The starting design is a nanobody set against a ferredoxin from Actinomycetes. Its aromatic side chains cover a nonpolar loop patch, while its basic ones reach the surrounding acidic residues.

Target: MAYVVTEACIDVQDRACMEECPVDCIYPGERMMYIHPDECVDCGKCMPACPSEAIHWEHKMPPEHQDFVEANALFVREQGFSGGGEDADPADGDHPIVARRRPR

Starting nanobody: QVQLQESGGGLVQPGGSLRLSCAASGFTLSSDHMYWVRQAPEKGLEWVSTIKSKTGKKYYKDSVKGRFTVSRDNAKNTLYLQMNSLKPEDAAQYYCAKRERGPLGLELPFGSRGQGTQVTVSS

Folding the sequences together gives this model.
């Protein structure tokens, strides 16, 4: 199980979560940050660091954000992100559920 | 060639202390994030502690916070883990690890590690 970035991060991307991640498993998309579930060590430090309160623990995921569990996992795996979110260039896009969200 | 060599493990009683060392060569230890991880028999790797390269900020798994201290000596290119108040659940093979950057996608972030040093806690 992992922590997951959800809807409130879209078009915000404060990045405080990246600074708090002890294993550097949080990666930038174009509009949202994403957590790599295979790299996450369940430390929880990213959740209180996020000013938008966008990060939830998978075990306690609100039902309205459940689609974001898959969105984080598929996006980081499809981009081939591995070890080093702090140094990763932002991807040119996002997972479809993020990408089709209207900008604000 | 990146090499990491752990030492300082041993047998201790519950409540005892050990100081693990990790000698690094082939890279400058302070130029990258360094980790302590451990593996108990028939279990996966478990993250224990991180020291970040630039800031030196230290992170601990909750179950060891207050008992373990990570540190580094840049002049000796050596990472340390001071372990106090050891418990039976701390028994494991301990490894230091360097952040691994690679295109492989499926590898865990702890792929660059040494052979480990055994910590055994028994009454």
């Amino acid at each position: 199980m992992a922590y997951v970035v959800t809807e409130a991060c879209i078009d915000v991307q404060d990045r405080a979560c990246m600074e708090e991640c002890p294993v550097d498993c949080i990666y930038p998309g174009e509009r949202m940050m994403y957590i790599h579930p295979d790299e996450c060590v369940d430390c929880g430090k990213c959740m209180p660091a996020c000013p938008s309160e966008a990060i939830h623990w998978e075990h306690k995921m609100p039902p309205e954000h459940q689609d974001f569990v898959e969105a984080n996992a598929l996006f980081v795996r499809e981009q081939g992100f591995s070890g080093g979110g702090e140094d990763a260039d932002p991807a040119d896009g996002d997972h479809p559920i993020v990408a089709r969200r209207r900008p604000r | 060639q990146v090499q990491l060599q752990e030492s300082g493990g041993g047998l201790v009683q519950p409540g005892g202390s050990l100081r693990l060392s990790c000698a690094a060569s082939g890279f400058t230890l302070s130029s990258d994030h360094m980790y302590w991880v451990r593996q108990a028999p028939e279990k996966g790797l478990e993250w224990v502690s991180t020291i970040k390269s630039k800031t030196g900020k230290k992170y601990y798994k909750d179950s060891v916070k207050g008992r373990f201290t990570v540190s580094r000596d840049n002049a000796k290119n050596t990472l340390y883990l001071q372990m106090n108040s050891l418990k039976p659940e701390d028994a494991a093979q301990y490894y230091c690890a360097k952040r691994e950057r690679g295109p492989l996608g499926l590898e865990l972030p702890f792929g660059s590690r040494g052979q480990g040093t055994q910590v055994t806690v028994s009454s």

Binder Y35, W47, T50, Y59 and F110 gather around target P22, V23 and V41, and binder K52, K57, R99 and R101 form salt bridges nearby. Numbering is sequential along each chain, not by an antibody scheme. All structures here are computed rather than measured, so read every binding effect as a prediction.

Each step makes replacements in the template, the best nanobody so far, and is compared with it.

## Step 1

Problem: Binder Y35 rests on target V23, and binder P109 grazes target E39. Should we worry that Y35->D with P109->E might wreck binding?

Solution: Yes, binding is predicted to worsen greatly, and no reliable pose emerges. Adding carboxylates against an acidic target is a plausible cause.

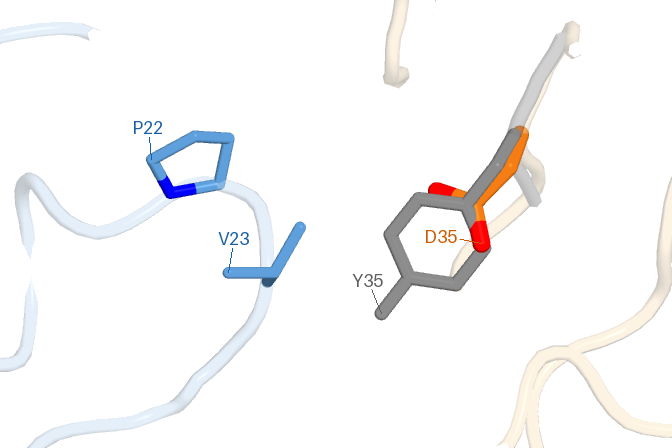
Y35->D near target P22 and V23, with the old side chain gray, the new one orange and target residues blue. Only one of the repeated predictions is pictured each time, with dashes for its possible hydrogen bonds; a bond that most other predictions lack is treated as absent in the text.

## Step 2

Problem: Binder T50 hydrogen-bonds to the backbone of target P22, and binder K52 holds target C21 and E86. Do T50->L, K52->N and P109->I improve complementarity?

Solution: No, predicted binding worsens sharply, leaving the placement uncertain. Leucine lacks threonine's hydroxyl, which may contribute.

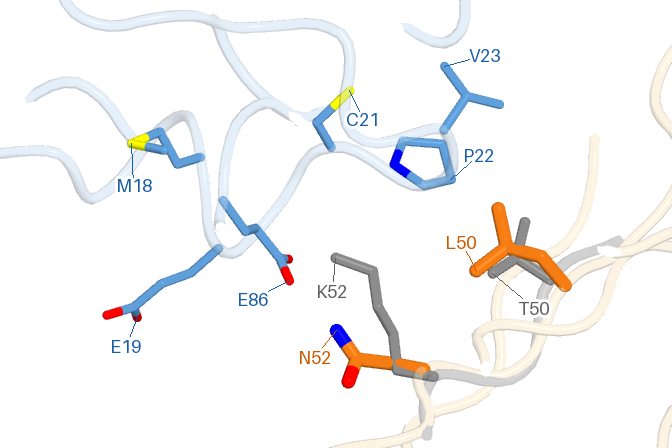
K52->N and T50->L, overlaid on the earlier pose near target C21, P22 and E86.

## Step 3

Problem: Binder Y59 bonds to the backbone of target E19 and lies against E20, P22 and K45. What is the predicted binding consequence of Y59->N with Y35->I?

Solution: Decline. No dependable pose remains, perhaps because smaller side chains cannot cover what the rings do.

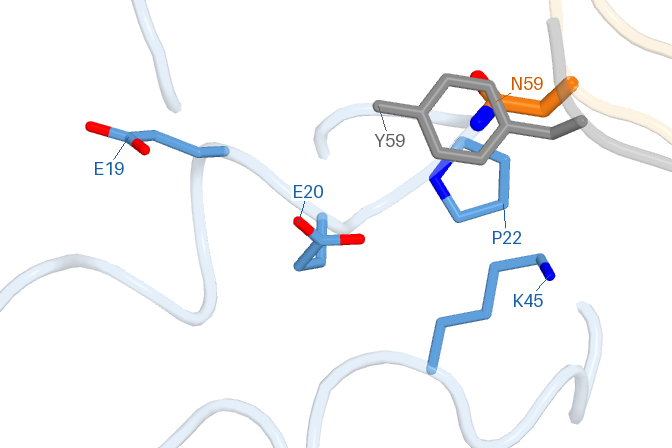
Y59->N beside target E19, E20, P22 and K45.

## Step 4

Problem: Binder R99 pairs with target D24, E86 and D87, while binder T55 has no steady partner. Do T55->S and R99->E compromise recognition?

Solution: Yes, predicted recognition suffers, and the pose is unresolved. Reversing the charge probably turns attraction into repulsion.

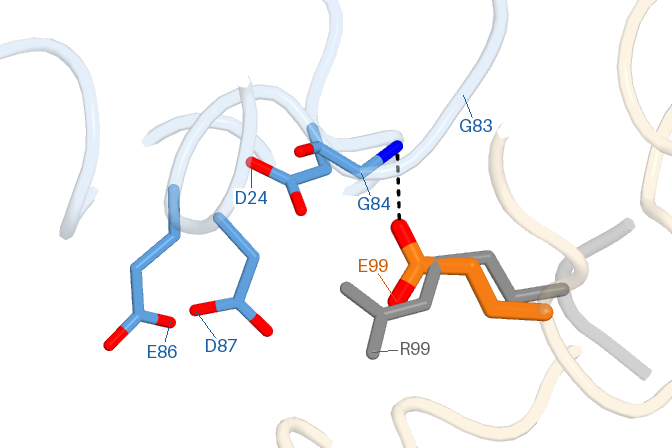
R99->E near target D24, E86 and D87.

## Step 5

Problem: Y35->W and K52->W alter side chains that meet target V23 and E86, respectively. Is there reason to fear for binding?

Solution: Yes, binding is expected to be far worse. The model settles on no pose, possibly because the bulky indoles crowd the target loop.

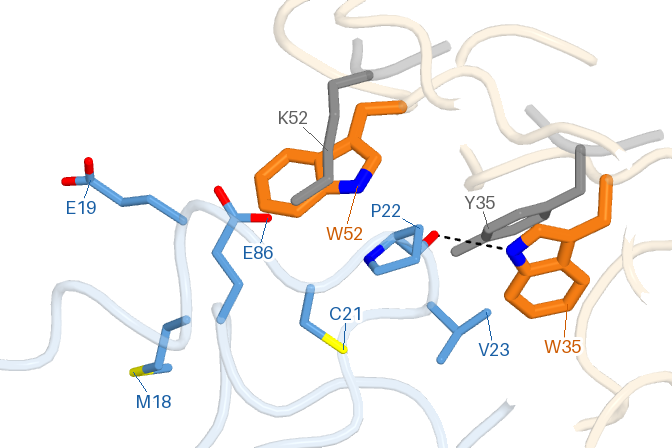
K52->W and Y35->W around target P22, V23 and E86.

## Step 6

Problem: Binder T50 sits against target P22, and binder K57 pairs with target E20. Do T50->Q and K57->R make a better fit?

Solution: No, computed binding falls steeply, with no trustworthy placement. Arginine preserves the charge, so the longer side chain at position 50 is the likelier culprit.

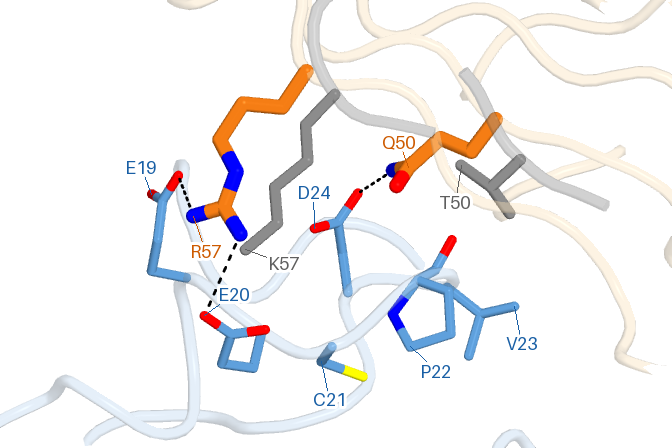
T50->Q and K57->R near target E20 and P22.

## Step 7

Problem: R99->D removes the arginine facing target D24, E86 and D87, and L108->R replaces a leucine that brushes target D38. What verdict describes the predicted effect on binding?

Solution: Collapse. No clear pose forms. As in step 4, an acid at position 99 is probably repelled.

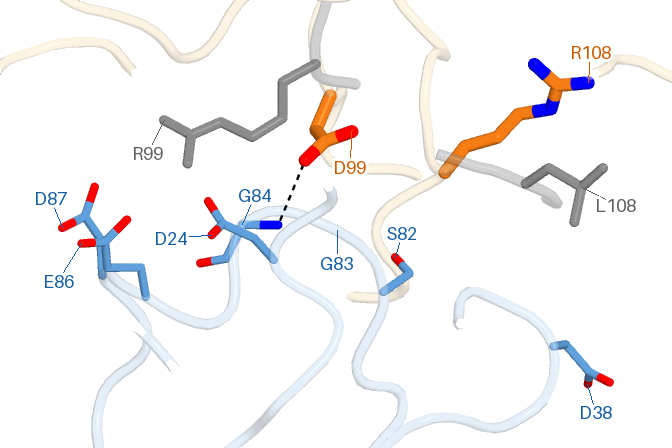
R99->D and L108->R with target D24, D38, E86 and D87.

## Step 8

Problem: Binder H33 hydrogen-bonds to target E86, while binder K58 makes no lasting contact. Do H33->K, K58->T and L108->R compromise recognition?

Solution: Yes, severely, according to the prediction. Without a credible pose the cause is unclear, but basic replacements evidently do not guarantee a fit.

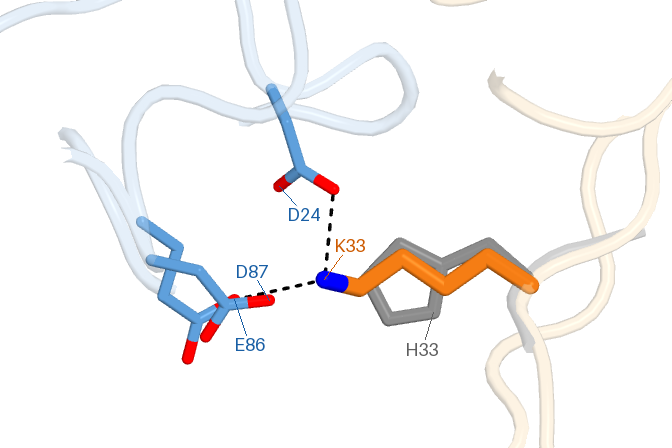
H33->K near target D24, E86 and D87.

## Step 9

Problem: Binder Y35 covers target V23, and binder G102 skims target S82. Should we worry about Y35->R with G102->R?

Solution: Yes, predicted binding is much poorer, and the pose is uncertain. A charged group may suit valine badly, and losing glycine may constrain CDR3.

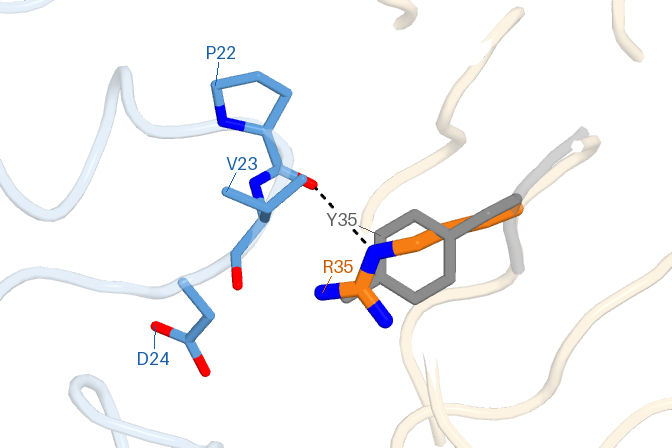
Y35->R beside target P22, V23 and D24.

## Step 10

Problem: Binder K52 engages target C21, P22 and E86, while binder E100 just reaches target G83. Do K52->V and E100->L improve complementarity?

Solution: No, modelled binding worsens greatly, with no convincing placement. Valine cannot supply lysine's polar contacts, though either replacement could be responsible.

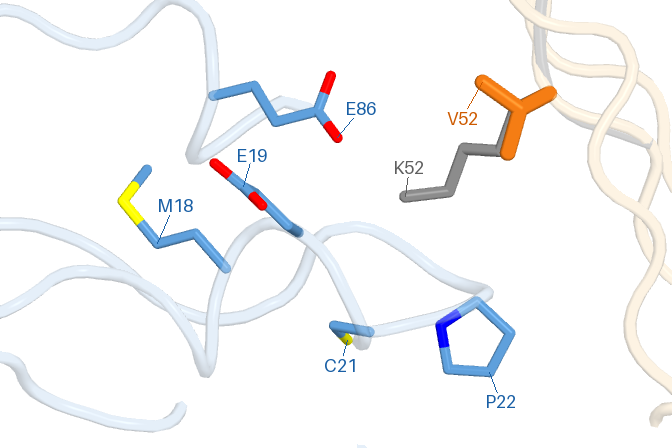
K52->V superimposed on the earlier pose near target C21, P22 and E86.

## Step 11

Problem: Binder S31 has no steady contact, while binder K52 and K57 pair with target E86 and E20. Describe the predicted binding consequence of S31->D, K52->R and K57->R.

Solution: Improvement. This variant becomes the template. Both arginines keep those salt bridges. R52 also reaches target D24 and the M18 and C21 backbones, and R57 bonds to the target's E19 backbone. Their broad guanidinium groups may explain the gain. Nearby, binder H33 gains target D24, while binder R99 trades target D24 and D87 for the V23 backbone.

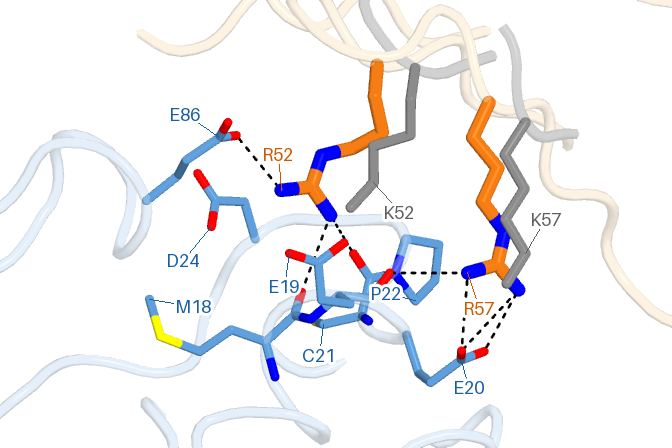
K52->R and K57->R among target M18, E19, E20, D24 and E86.

## Step 12

Problem: Binder H33 now hydrogen-bonds to target D24, and binder E107 lacks a stable partner. Do H33->R and E107->R compromise recognition?

Solution: Yes, recognition is predicted to weaken. R33 pairs with target D24 and E86, and R107 grazes target E39 and S82. However, the pose shifts, and binder R52 and R99 lose backbone bonds to target C21 and V23, which may outweigh the new salt bridges.

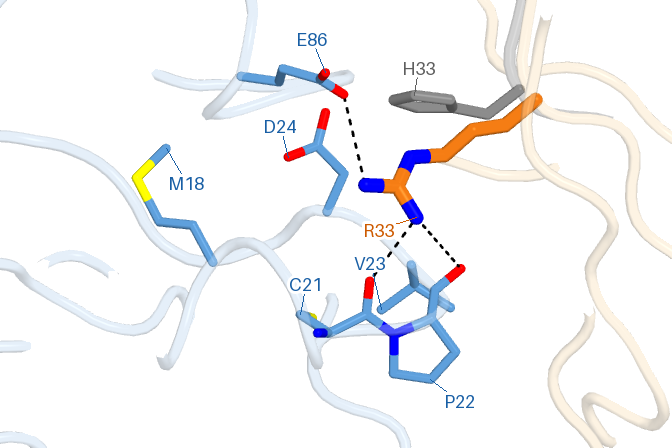
H33->R near target C21, D24 and E86.

## Step 13

Problem: H33->R and E107->R now come with L108->R, at a leucine lightly touching target D38. Should we fear for binding?

Solution: Yes, predicted binding drops drastically, and no pose is dependable. The difference from step 12 is L108->R, so arginine there appears harmful in this setting.

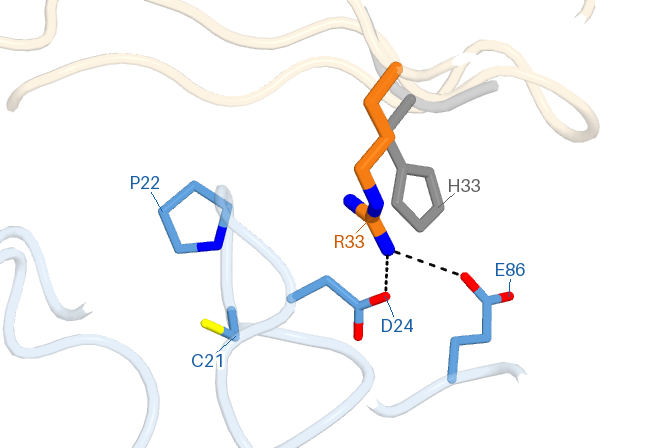
H33->R with target C21, P22, D24 and E86.

## Step 14

Problem: Binder T50 and Y59 both lie against target P22 and bond to the target backbone. Do T50->A and Y59->R improve complementarity?

Solution: No, expected binding is far weaker, with the placement unresolved. Losing both hydroxyls and the ring probably loosens the hold around the proline.

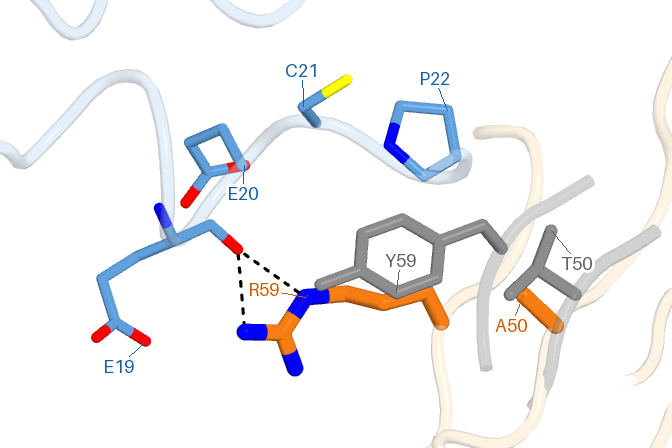
Y59->R and T50->A near target E19, E20 and P22.

## Step 15

Problem: Binder H33 meets target D24, while binder E100 has no persistent contact. Which word sums up the predicted binding effect of H33->R with E100->G?

Solution: Improvement. Both replacements enter the template. R33 lies against target D24, pairs with E86 and bonds to the C21 and P22 backbones. Binder R52 exchanges target C21 and D24 for E19. Since H33->R also appears in steps 12 and 13, context seems to matter; glycine may help by removing a negative charge or freeing CDR3.

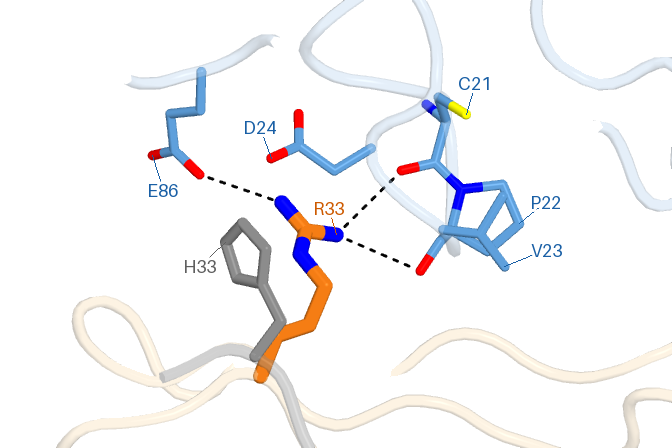
H33->R among target C21, P22, D24 and E86.

## Step 16

Problem: Binder Y35 and T50 cover target V23 and P22. Do Y35->I and T50->W compromise recognition?

Solution: Yes, computed recognition is badly compromised, and no firm pose appears. Tryptophan may be too large for threonine's space, and isoleucine may leave a gap.

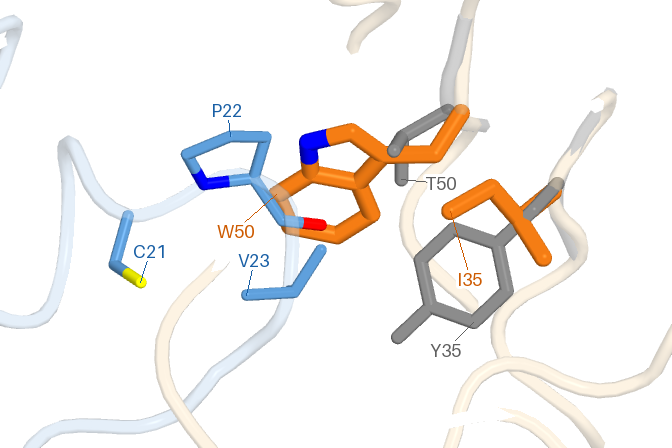
T50->W and Y35->I, laid over the earlier pose near target P22 and V23.

## Step 17

Problem: Binder R33 and T50 both bond to the target's P22 backbone, and binder E107 now rests against target S82. Might R33->Y, T50->I and E107->N wreck binding?

Solution: Yes, a large loss is predicted, without a reliable pose. Every variant replacing T50 fares very poorly, suggesting that its size and hydroxyl matter, though it never changes alone.

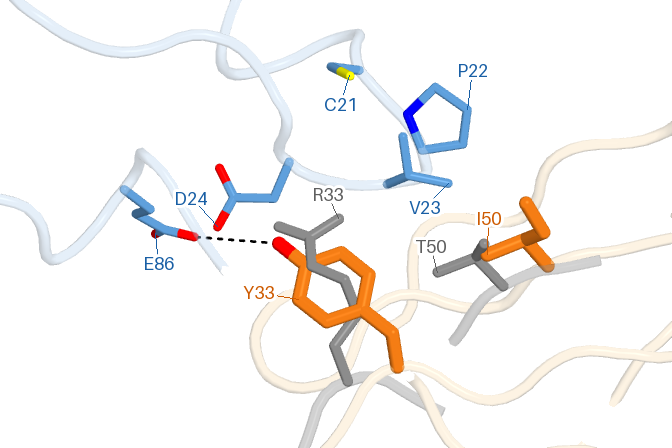
R33->Y and T50->I near target P22, D24 and E86.

## Step 18

Problem: Binder R33 contacts target C21, P22, D24 and E86, and binder R52 pairs with target E19 and E86. Do R33->N and R52->N improve complementarity?

Solution: Yes, predicted binding improves, and this becomes the template. N33 only brushes target D24, and N52 scarcely meets target E86, so the contacts do not explain the gain. Relief of crowding or repulsion between neighbouring arginines is one possibility.

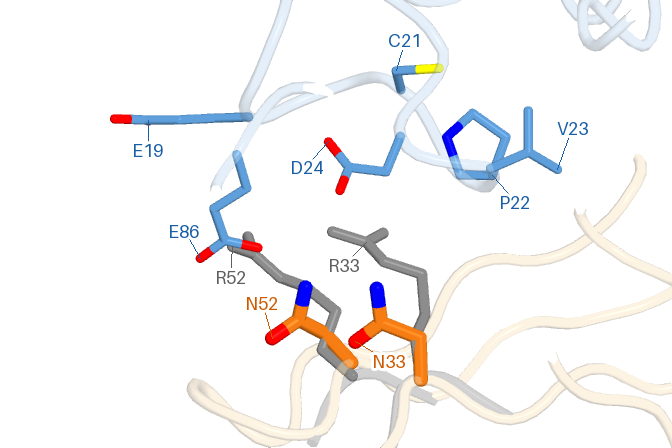
R33->N and R52->N near target E19, D24 and E86.

## Step 19

Problem: Binder N33 and N52 graze target D24 and E86, and binder L29 has no steady contact. What is predicted for binding after L29->I, N33->R and N52->R?

Solution: Decline. The template stays. R33 engages target C21, D24 and E86, and R52 regains target E19 and E86, but binder K54 loses its salt bridge to target D87. This supports a preference for the asparagine pair, although L29->I may contribute.

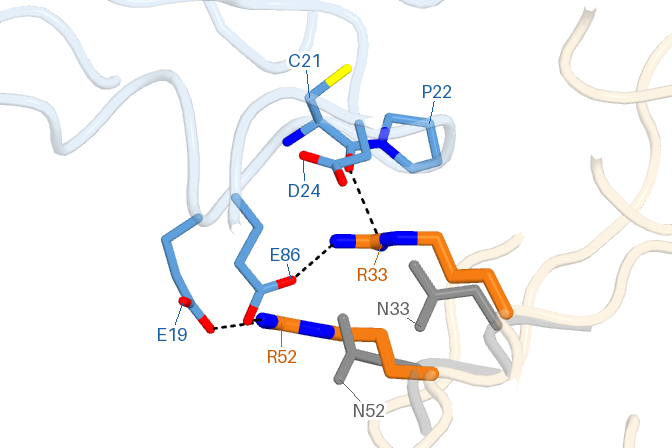
N33->R and N52->R with target E19, C21, D24 and E86.

## The final design

The best design comes from step 18 and is predicted to bind far better than the start, with a confidently modelled interface. It carries S31->D, H33->N, K52->N, K57->R and E100->G.

Final nanobody: QVQLQESGGGLVQPGGSLRLSCAASGFTLSDDNMYWVRQAPEKGLEWVSTINSKTGRKYYKDSVKGRFTVSRDNAKNTLYLQMNSLKPEDAAQYYCAKRGRGPLGLELPFGSRGQGTQVTVSS

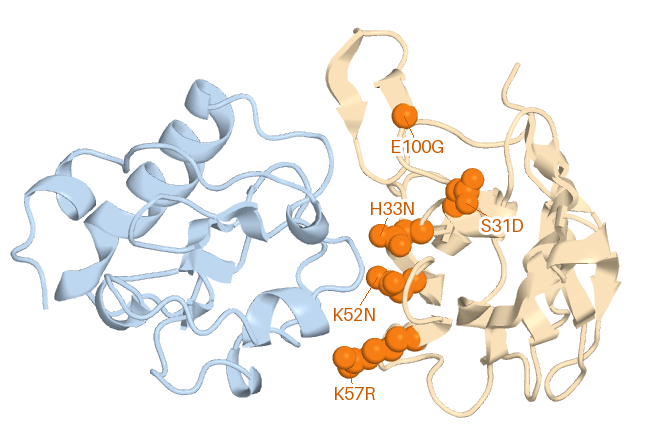
The final complex, with the target pale blue, the binder pale orange and side chains that differ from the start as orange spheres.

## What this target wants

The predictions favor aromatic cover for target P22, V23 and V41, supplied by binder Y35, W47, Y59 and F110. They also favor keeping the hydroxyls of binder T50 and Y59, which bond to the target backbone at P22 and E19.

Around that core, they favor well-placed charges. Binder R57 pairs with target E20, binder K54 with target D87, and binder D62 with target K45. Binder R99 pairs with target E39 and bonds to the V23, D24 and S82 backbones. At binder positions 33 and 52, a pair of small, neutral asparagines is preferred to a pair of arginines, despite the acidic surroundings.

Because replacements come in groups, individual blame is tentative. Still, the predictions argue against replacing binder Y35, T50 or Y59, putting an acid at position 99, or putting arginine at position 108.